Antibody Fv variants against bacterial thioredoxin

The target is bacterial thioredoxin: MAKEITTANFETEVLKSEKPVLIDFWATWCGPCMRQGPVVEELAEEGYAVGKVDVDQNMALAQQFRVVSIPTLILFKDGAEVKRFVGLTSKEELKSALEG

The starting Fv, numbered sequentially along its heavy (H:) and light (L:) chains: VH: QVQLVESGGGVVRPGRSLRLSCAASGFTFSKHDMNWVRQAPGKGLEWVAYITRKGKTKYYRDSVKGRFTISRDDSKNTLYLQMNSLRTEDTAVYYCAREEVEEPPRPLTFIAMDVWGLGTTVTVSS VL: DIVMTQSPLSLSVTPGEPASISCRSSQSLLDMLGINYLDWYLQKPGHSPQLLIYLASNRYSGVPDRFSGSGSGTEYTLKISRVEAEDVGVYYCMQDHYIPLTFGQGTKLEIK

Predicted complex (target, then binder):
């Protein structure tokens, strides 16, 4: 399961993670996010560290990372953003980035 | 040979229930999100519900929330729509439709509903 | 909900002549990557809908090249360069940028 990420757990689950973490910024009204979700869940099932941020419930996180379009997926390593993917992104591309 | 075939439509009185089925063949059903779309007699198309390929996430138009349930059984290659508390406004032909993803040499790009079933008719009348 | 408005609602065309159908959305369907989440469907008489154009301008497999889609943001157009008898039916635009997914009212194309 992709982990629900909020302002409350972001530091612990994302910034302090020892593994690369991919975060899917999404909203319940977003059509492309509806299609991105299964891709993120498959990566979670394969053991990658992945999480989801509902931007309507966590506007401060979305603002902090200047997420201006959804879906946006951001890869974090060692507490820092290292790559971002704006819009629908293939499993192969996300998996490649998570690996390295 | 890709095909979707709906069944389970019929004539019922308001307040009753029907369960629609959509049998999929010719493709790997478990790799596709699925839709239900309806069309009232003489009217346009109206999206009803969406289910992701993992079956975990479901979306509904507001007018059917709480009354309709979309579900899938990947072992039977079948999509379902349970319709409870039916109203005369639900009278329509119901289509199931496959959501397809086409991947050009670029990042993933979703496509619309590329395969539609033949439709099954639901009539809700006194 | 995003309202999709088609114009005209009915169109009568002499075979071999062009046809143009417009679709306007109540909000932009364009994302930051330049993707317009707008599709076109044709429902021939007595048949289920079939996909013609996806993401504003891409022809679906098997769709003749006399069909073309264009537009961006809130305004989109489907063009048929030379109408044939098999093109008769009702054309729908649909947006899938927002949930719920919404269709236009349809444009009925007839042959004169």
């Amino acid at each position: 399961m992709a982990k629900e990420i909020t302002t409350a757990n972001f530091e612990t689950e994302v910034l302090k993670s020892e593994k690369p973490v991919l975060i899917d910024f999404w909203a319940t009204w977003c059509g492309p996010c509806m299609r991105q979700g299964p891709v993120v869940e498959e990566l979670a099932e394969e053991g990658y560290a992945v999480g989801k941020v509902d931007v309507d419930q966590n506007m401060a996180l979305a603002q902090q990372f200047r997420v201006v379009s959804i879906p946006t997926l951001i890869l974090f390593k060692d507490g820092a953003e290292v790559k971002r993917f704006v819009g629908l992104t293939s499993k192969e591309e996300l998996k490649s980035a998570l690996e390295g | 040979q890709v095909q979707l075939v709906e069944s389970g439509g019929g004539v019922v009185r308001p307040g009753r229930s029907l369960r629609l089925s959509c049998a999929a063949s010719g493709f790997t059903f478990s790799k596709h999100d699925m839709n239900w779309v309806r069309q009232a007699p003489g009217k346009g198309l109206e999206w009803v519900a969406y289910i992701t390929r993992k079956g975990k996430t479901k979306y509904y138009r507001d007018s059917v929330k709480g009354r309709f349930t979309i579900s899938r059984d990947d072992s039977k290659n079948t999509l379902y729509l349970q319709m409870n508390s039916l109203r005369t406004e639900d009278t329509a032909v119901y289509y199931c439709a496959r959501e397809e993803v086409e991947e050009p040499p670029r990042p993933l790009t979703f496509i619309a509903m590329d395969v539609w079933g033949l439709g099954t008719t639901v009539t809700v009348s006194s | 909900d995003i309202v999709m408005t088609q114009s005209p609602l009915s169109l009568s065309v002499t075979p071999g002549e062009p046809a143009s159908i417009s679709c306007r959305s109540s909000q932009s369907l364009l994302d930051m990557l330049g993707i317009n989440y707008l599709d076109w469907y044709l429902q021939k008489p007595g048949h289920s809908p079939q996909l013609l154009i996806y993401l504003a301008s891409n022809r679906y497999s098997g769709v003749p090249d006399r069909f073309s889609g264009s537009g961006s943001g809130t305004e989109y157009t489907l063009k048929i360069s030379r109408v044939e008898a098999e093109d008769v039916g009702v054309y729908y635009c649909m947006q899938d940028h927002y949930i719920p997914l919404t269709f236009g009212q349809g444009t009925k194309l007839e042959i004169k």

Nothing here is measured; structures and binding effects alike are computed predictions.

The first mutant combines H:E103Y and H:F110G in CDR-H3 with L:Y37N in CDR-L1. H:F110 rests on target residues R35 and L88 (target residues take no prefix), L:Y37 lies against P32, and H:E103 has no steady partner. With these replacements, the binder ends up with far worse predicted binding than the starting design. It cannot be placed on the target with confidence. Losing two contacting rings is a plausible cause, but the three effects cannot be separated.

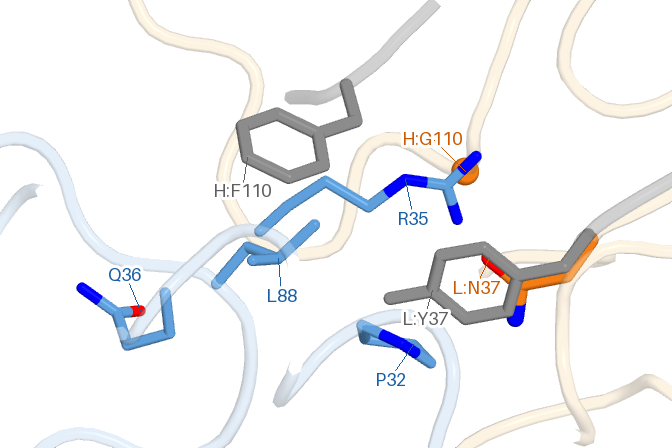
H:F110G and L:Y37N, laid onto the starting pose near P32, R35, Q36 and L88, with old side chains gray, new ones orange and target residues blue. The close-ups each come from a single predicted structure, whose polar contacts are dashed; the discussion ignores those that don't recur across predictions.

L:I99V shortens a CDR-L3 residue that touches W29, C30, G31 and M34 and shares a backbone hydrogen bond with W29. Predicted binding goes up, and this mutant becomes the parent, the best design so far and the base for further replacements. Valine keeps the hydrogen bond and the contacts with W29 and M34, while L:L33 gains G87. The smaller side chain probably sits more easily against this target loop.

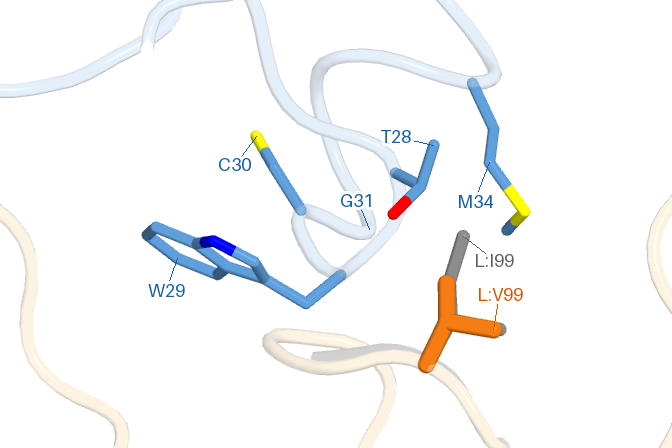
L:I99V beside T28, W29, C30, G31 and M34.

L:H97N replaces a CDR-L3 histidine that leans on P32 and hydrogen bonds to G31, backbone to backbone. Carrying it, the binder is predicted to bind like the parent, which is kept. Asparagine retains the hydrogen bond but gives up P32, and L:L33 loses G87. The backbone seems to matter more here than the ring.

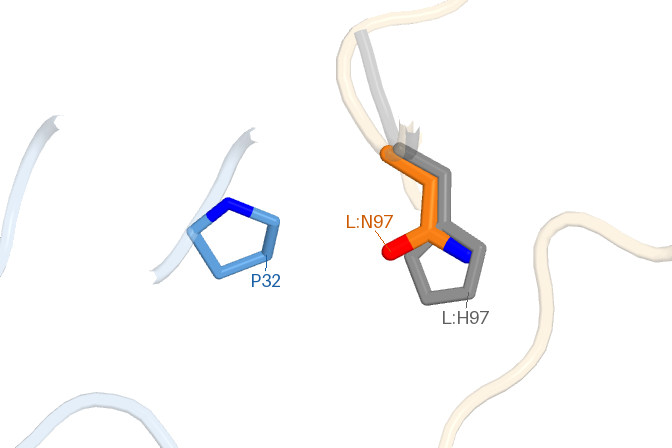
L:H97N beside P32.

L:Y98N removes the neighboring CDR-L3 ring, which lies against W29. Swapping it in is predicted to leave a far weaker binder, so the parent stands. No reliable pose emerges. A small polar amide probably cannot replace the broad surface that tyrosine offers a tryptophan.

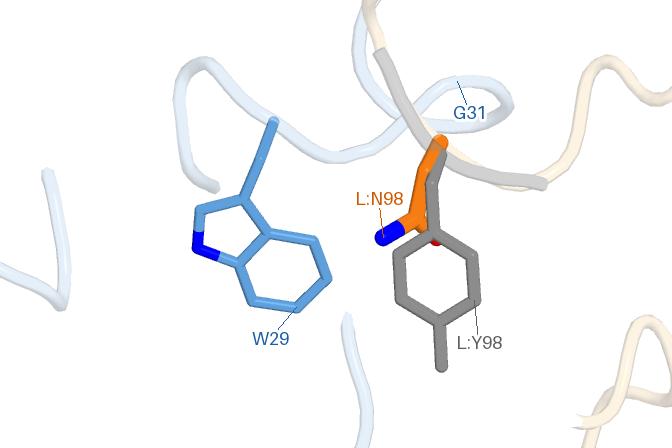
L:Y98N beside W29 and G31.

H:F110E puts an acid in place of the CDR-H3 ring on R35 and L88. In models of the complex, this mutant binds about as favorably as the parent and is not kept. Glutamate still touches R35 but no longer L88. A negative charge near the arginine may offset the lost hydrophobic contact, although no salt bridge appears.

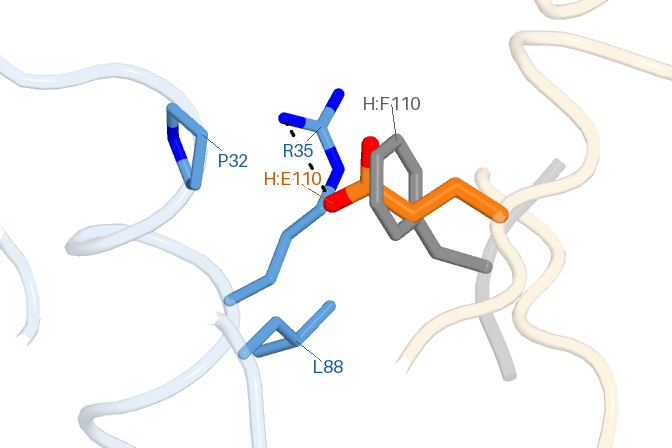
H:F110E beside P32, R35 and L88.

H:T57D changes a CDR-H2 threonine with no consistent target contact. The binder ends up with better predicted binding, making this the new parent. Aspartate only grazes K52, and H:Y50 gains a hydrogen bond to R35. Attraction to the target lysine may contribute even without close packing.

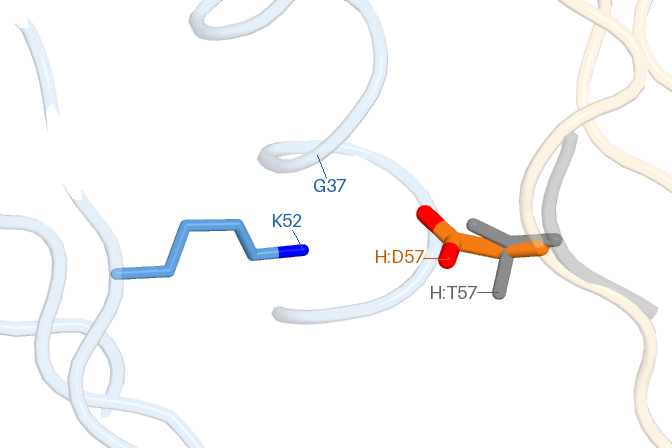
H:T57D beside G37 and K52.

H:K54R alters a CDR-H2 lysine that lies on the target helix at P38 and E42 and forms a salt bridge with E45. Predicted binding stays about level, and lysine is retained. Arginine rests on E45 and preserves the bridge, suggesting that either positive side chain serves. The H:Y50 hydrogen bond to R35 disappears at no evident cost.

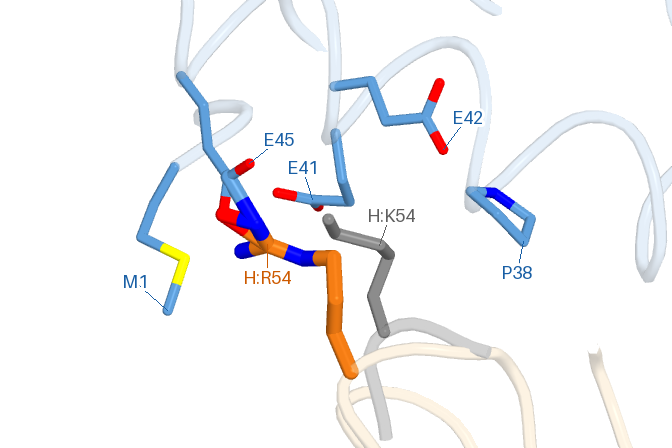
H:K54R beside M1, P38, E41, E42 and E45.

H:R53M, H:K54T and L:V99W come together. The two CDR-H2 residues touch P38 and form salt bridges with E42 and E45 respectively, while L:V99 sits on W29 and M34. Carrying all three, the binder is predicted to bind far worse than the parent, which stays. Its placement is too uncertain to read contacts. Removing two positive charges opposite an acidic patch could be responsible, as could the added bulk by W29.

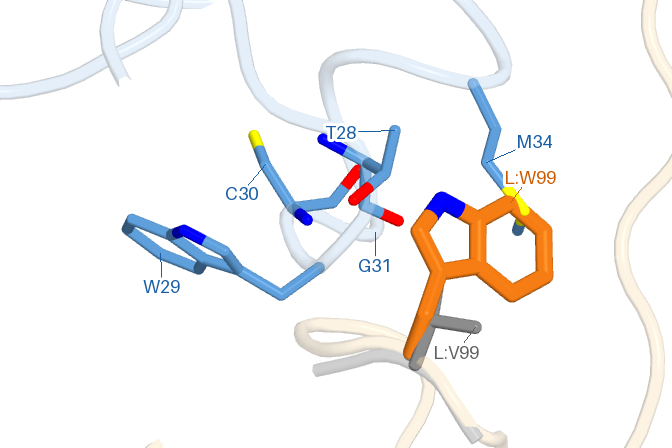
L:V99W, laid onto the parent's pose near T28, W29, C30, G31 and M34.

L:Y37R exchanges the CDR-L1 tyrosine on P32 for arginine. This swap is expected to leave a much weaker binder and is dropped. The new positive charge sits close to R35, and the P32 contact is gone. H:Y50 also loses its bond to R35 and H:K54 leaves P38 and E42, though L:M32 gains G87. Repulsion between the arginines probably unsettles the wider interface.

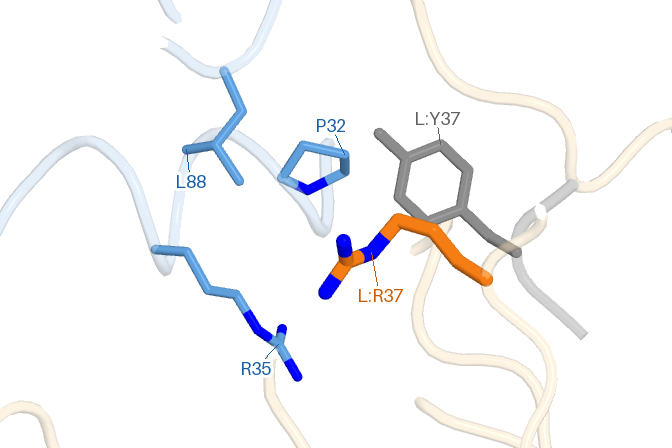
L:Y37R beside P32, R35 and L88.

H:E99R reverses the charge of a CDR-H3 glutamate that forms a salt bridge with R35. In the modelled complex, the mutant binds less favorably than the parent and is set aside. The new arginine lies against R35, the H:Y50 hydrogen bond is lost, and L:Y37 picks up L88. Turning an attractive pair into a repulsive one is the likely cost.

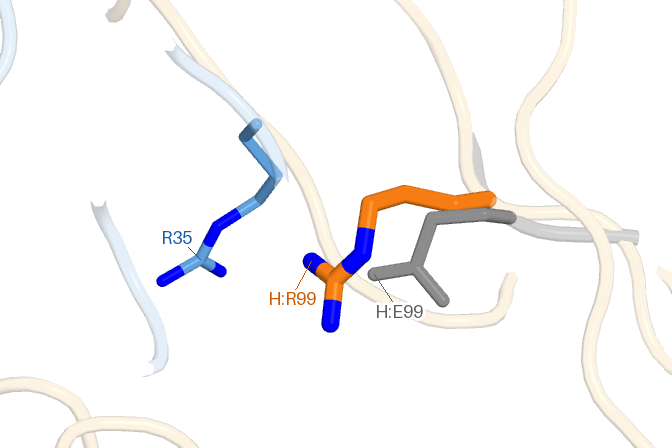
H:E99R beside R35.

H:E99D, H:F110P and H:A112G all fall in CDR-H3. H:E99 pairs with R35, while in the current parent neither H:F110 nor H:A112 holds a steady contact. As for this trio, predicted binding ends up far better, and all three pass into the new parent. Aspartate keeps the salt bridge, proline settles on R35 and L88, and glycine just brushes R35; the H:Y50 hydrogen bond goes. A shorter acid, a rigid proline and a flexible glycine may together reshape the loop around R35, but none can be credited alone.

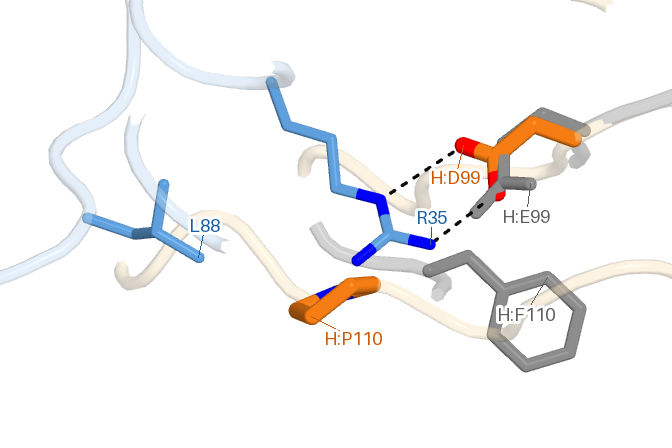
H:F110P and H:E99D beside R35 and L88.

H:K54R is tried on this new parent, where lysine still touches P38 and E42 and pairs with E45. Computed binding stays roughly put, and the parent is unchanged. Arginine now contacts and forms salt bridges with both E42 and E45, and H:L108 reaches V39. Once a positive charge faces this patch, an extra bridge appears to add little.

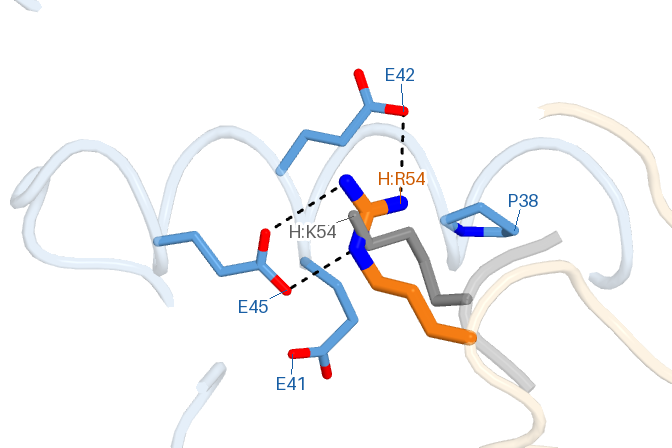
H:K54R beside P38, E41, E42 and E45.

L:D96E lengthens the CDR-L3 acid that also pairs with R35. Carrying it, the binder is expected to bind much like the parent, so aspartate stays. Glutamate makes the same salt bridge, which suggests that charge counts for more than reach here.

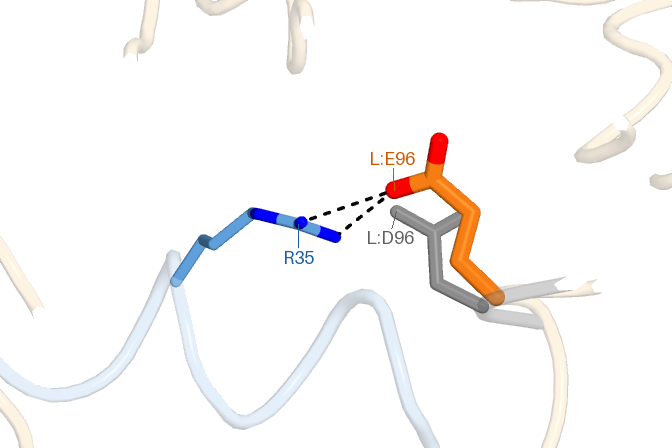
L:D96E beside R35.

H:T52G removes a CDR-H2 side chain that rests on P38. Swapping in glycine gives a stronger predicted binder, which becomes the parent. Glycine hardly reaches P38, but H:D33 now meets that proline, H:R53 lies against E42, and H:D57 against G37. H:K54 loses P38, H:K56 its salt bridge with E41, and L:L33 its contact with G87. The freed space probably lets neighboring residues settle onto the helix.

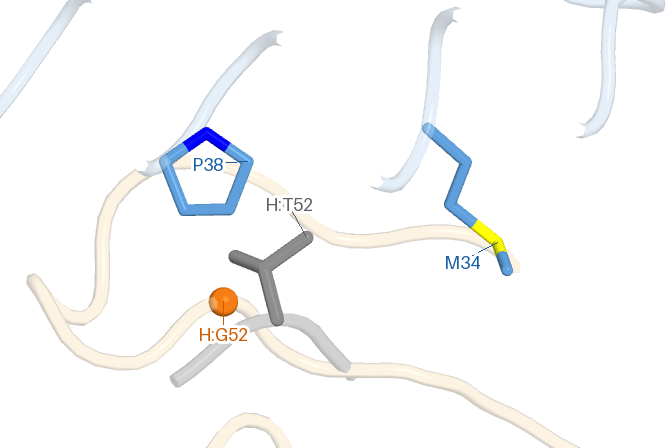
H:T52G beside M34 and P38.

L:V99W, now alone, enlarges the valine that touches M34 and W29 and bonds to the W29 backbone. In models of the complex, it binds far less favorably than the parent and is dropped. Tryptophan keeps those interactions and adds T28, which H:Y59 loses. The contacts alone do not explain so large a fall, though crowding would fit the earlier preference for valine over isoleucine.

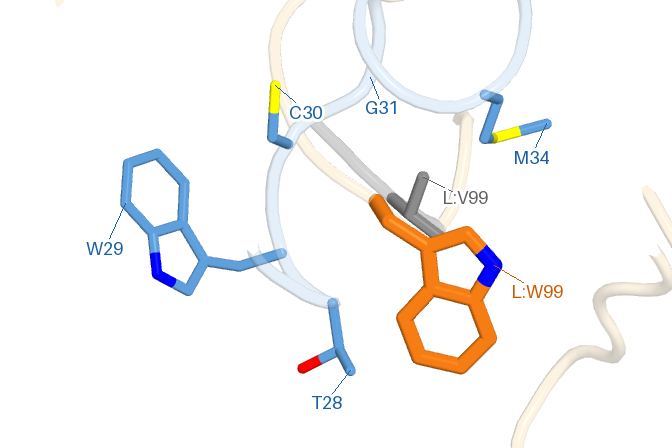
L:V99W beside T28, W29, C30, G31 and M34.

H:D33I makes a CDR-H1 acid on P38 hydrophobic. The binder ends up with far worse predicted binding, and the parent holds. Isoleucine touches both R35 and P38. H:R53 stops packing against E42, and H:K54 and H:K56 leave E41 for contacts with E45 and M1 respectively. The branched side chain may disturb the seating of CDR-H2, and it removes a negative charge near R35.

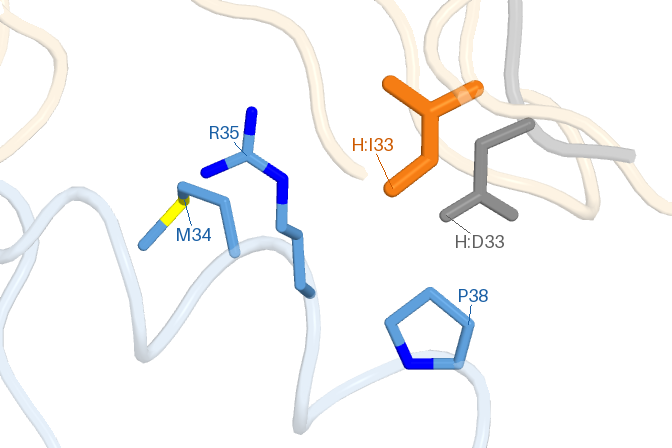
H:D33I beside M34, R35 and P38.

H:D33M replaces the same aspartate on P38 with an unbranched hydrophobic residue. Predicted binding goes down, so aspartate is kept. Methionine also touches R35 and P38, while H:R53 loses its packing against P38 and E42, and L:V99 loses M34. H:Y50 gains a hydrogen bond to the M34 backbone, and H:K54 a contact with E45. Flexibility may make methionine less costly than isoleucine, but both results point to a preference for small size, negative charge or both.

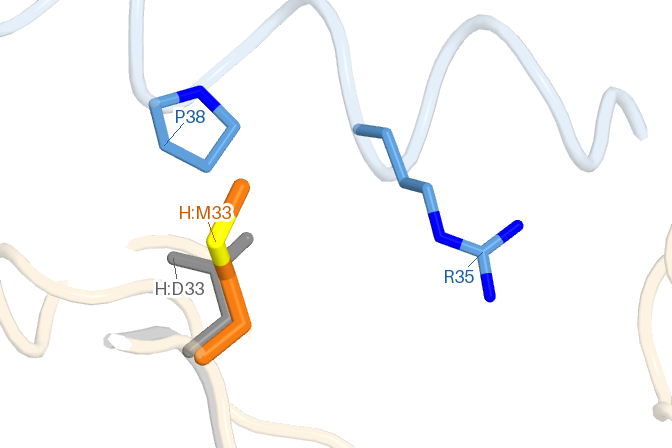
H:D33M beside R35 and P38.

H:E103D and H:P104T in CDR-H3 are combined with L:V99P. In the parent, H:E103 hydrogen bonds to the K91 backbone, H:P104 skims E92, and L:V99 holds W29 and M34. Carrying these, the binder is predicted to bind worse, and the parent remains. H:D103 keeps the K91 bond and touches S90, and H:T104 forms a backbone hydrogen bond with S90. H:Y50 gains interactions with M34 and R35, and H:K54 with E45. L:P99 touches W29, C30 and G31, but proline has no amide hydrogen and the backbone bond to W29 is gone. That loss is a plausible cause, though it is not tested alone.

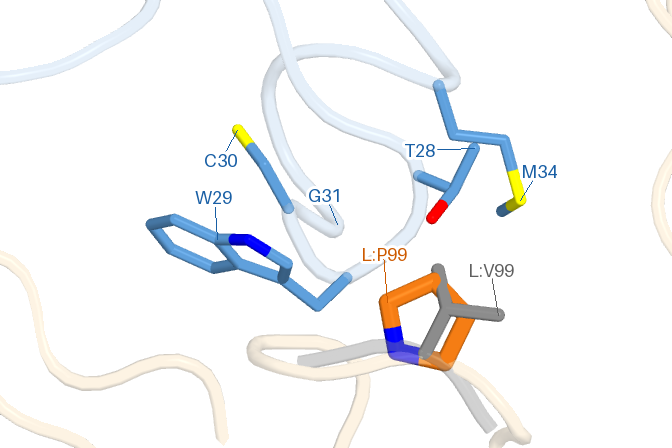
L:V99P beside T28, W29, C30, G31 and M34.

The best design overall carries L:I99V, H:T57D, H:E99D, H:F110P, H:A112G and H:T52G. It is predicted to bind far better than the start, with a confidently modelled interface.

Its sequence is: VH: QVQLVESGGGVVRPGRSLRLSCAASGFTFSKHDMNWVRQAPGKGLEWVAYIGRKGKDKYYRDSVKGRFTISRDDSKNTLYLQMNSLRTEDTAVYYCARDEVEEPPRPLTPIGMDVWGLGTTVTVSS VL: DIVMTQSPLSLSVTPGEPASISCRSSQSLLDMLGINYLDWYLQKPGHSPQLLIYLASNRYSGVPDRFSGSGSGTEYTLKISRVEAEDVGVYYCMQDHYVPLTFGQGTKLEIK

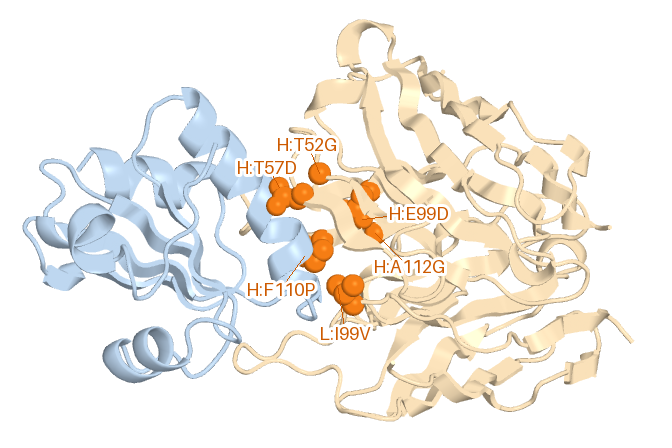
The whole final complex, with thioredoxin pale blue, the Fv pale orange and side chains that differ from the start as orange spheres.

The predictions favor a binder that surrounds the target's R35 with negative charge and close packing. H:D99 and L:D96 supply the salt bridges, and glutamate does about as well at L:96. H:P110 covers R35 and L88, and is favored as a set with H:D99 and H:G112. L:Y37 covers nearby P32. Arginine at H:99 or L:37 is best avoided.

At the target's W29 loop, the predictions favor an aromatic ring at L:98 and a compact hydrophobic residue at L:99, with backbone hydrogen bonds from L:99 to W29 and L:97 to G31. Tryptophan at L:99 is strongly disfavored, and proline is suspect.

Along the helix from G37 to E45, they favor keeping positive side chains at H:53 and H:54 opposite E42 and E45, with lysine or arginine serving at H:54. Glycine suits H:52, and aspartate suits H:57, which in the final design forms a salt bridge with the target's K52. At H:33, against P38, they favor aspartate over larger hydrophobic residues, even though those touch more of the target.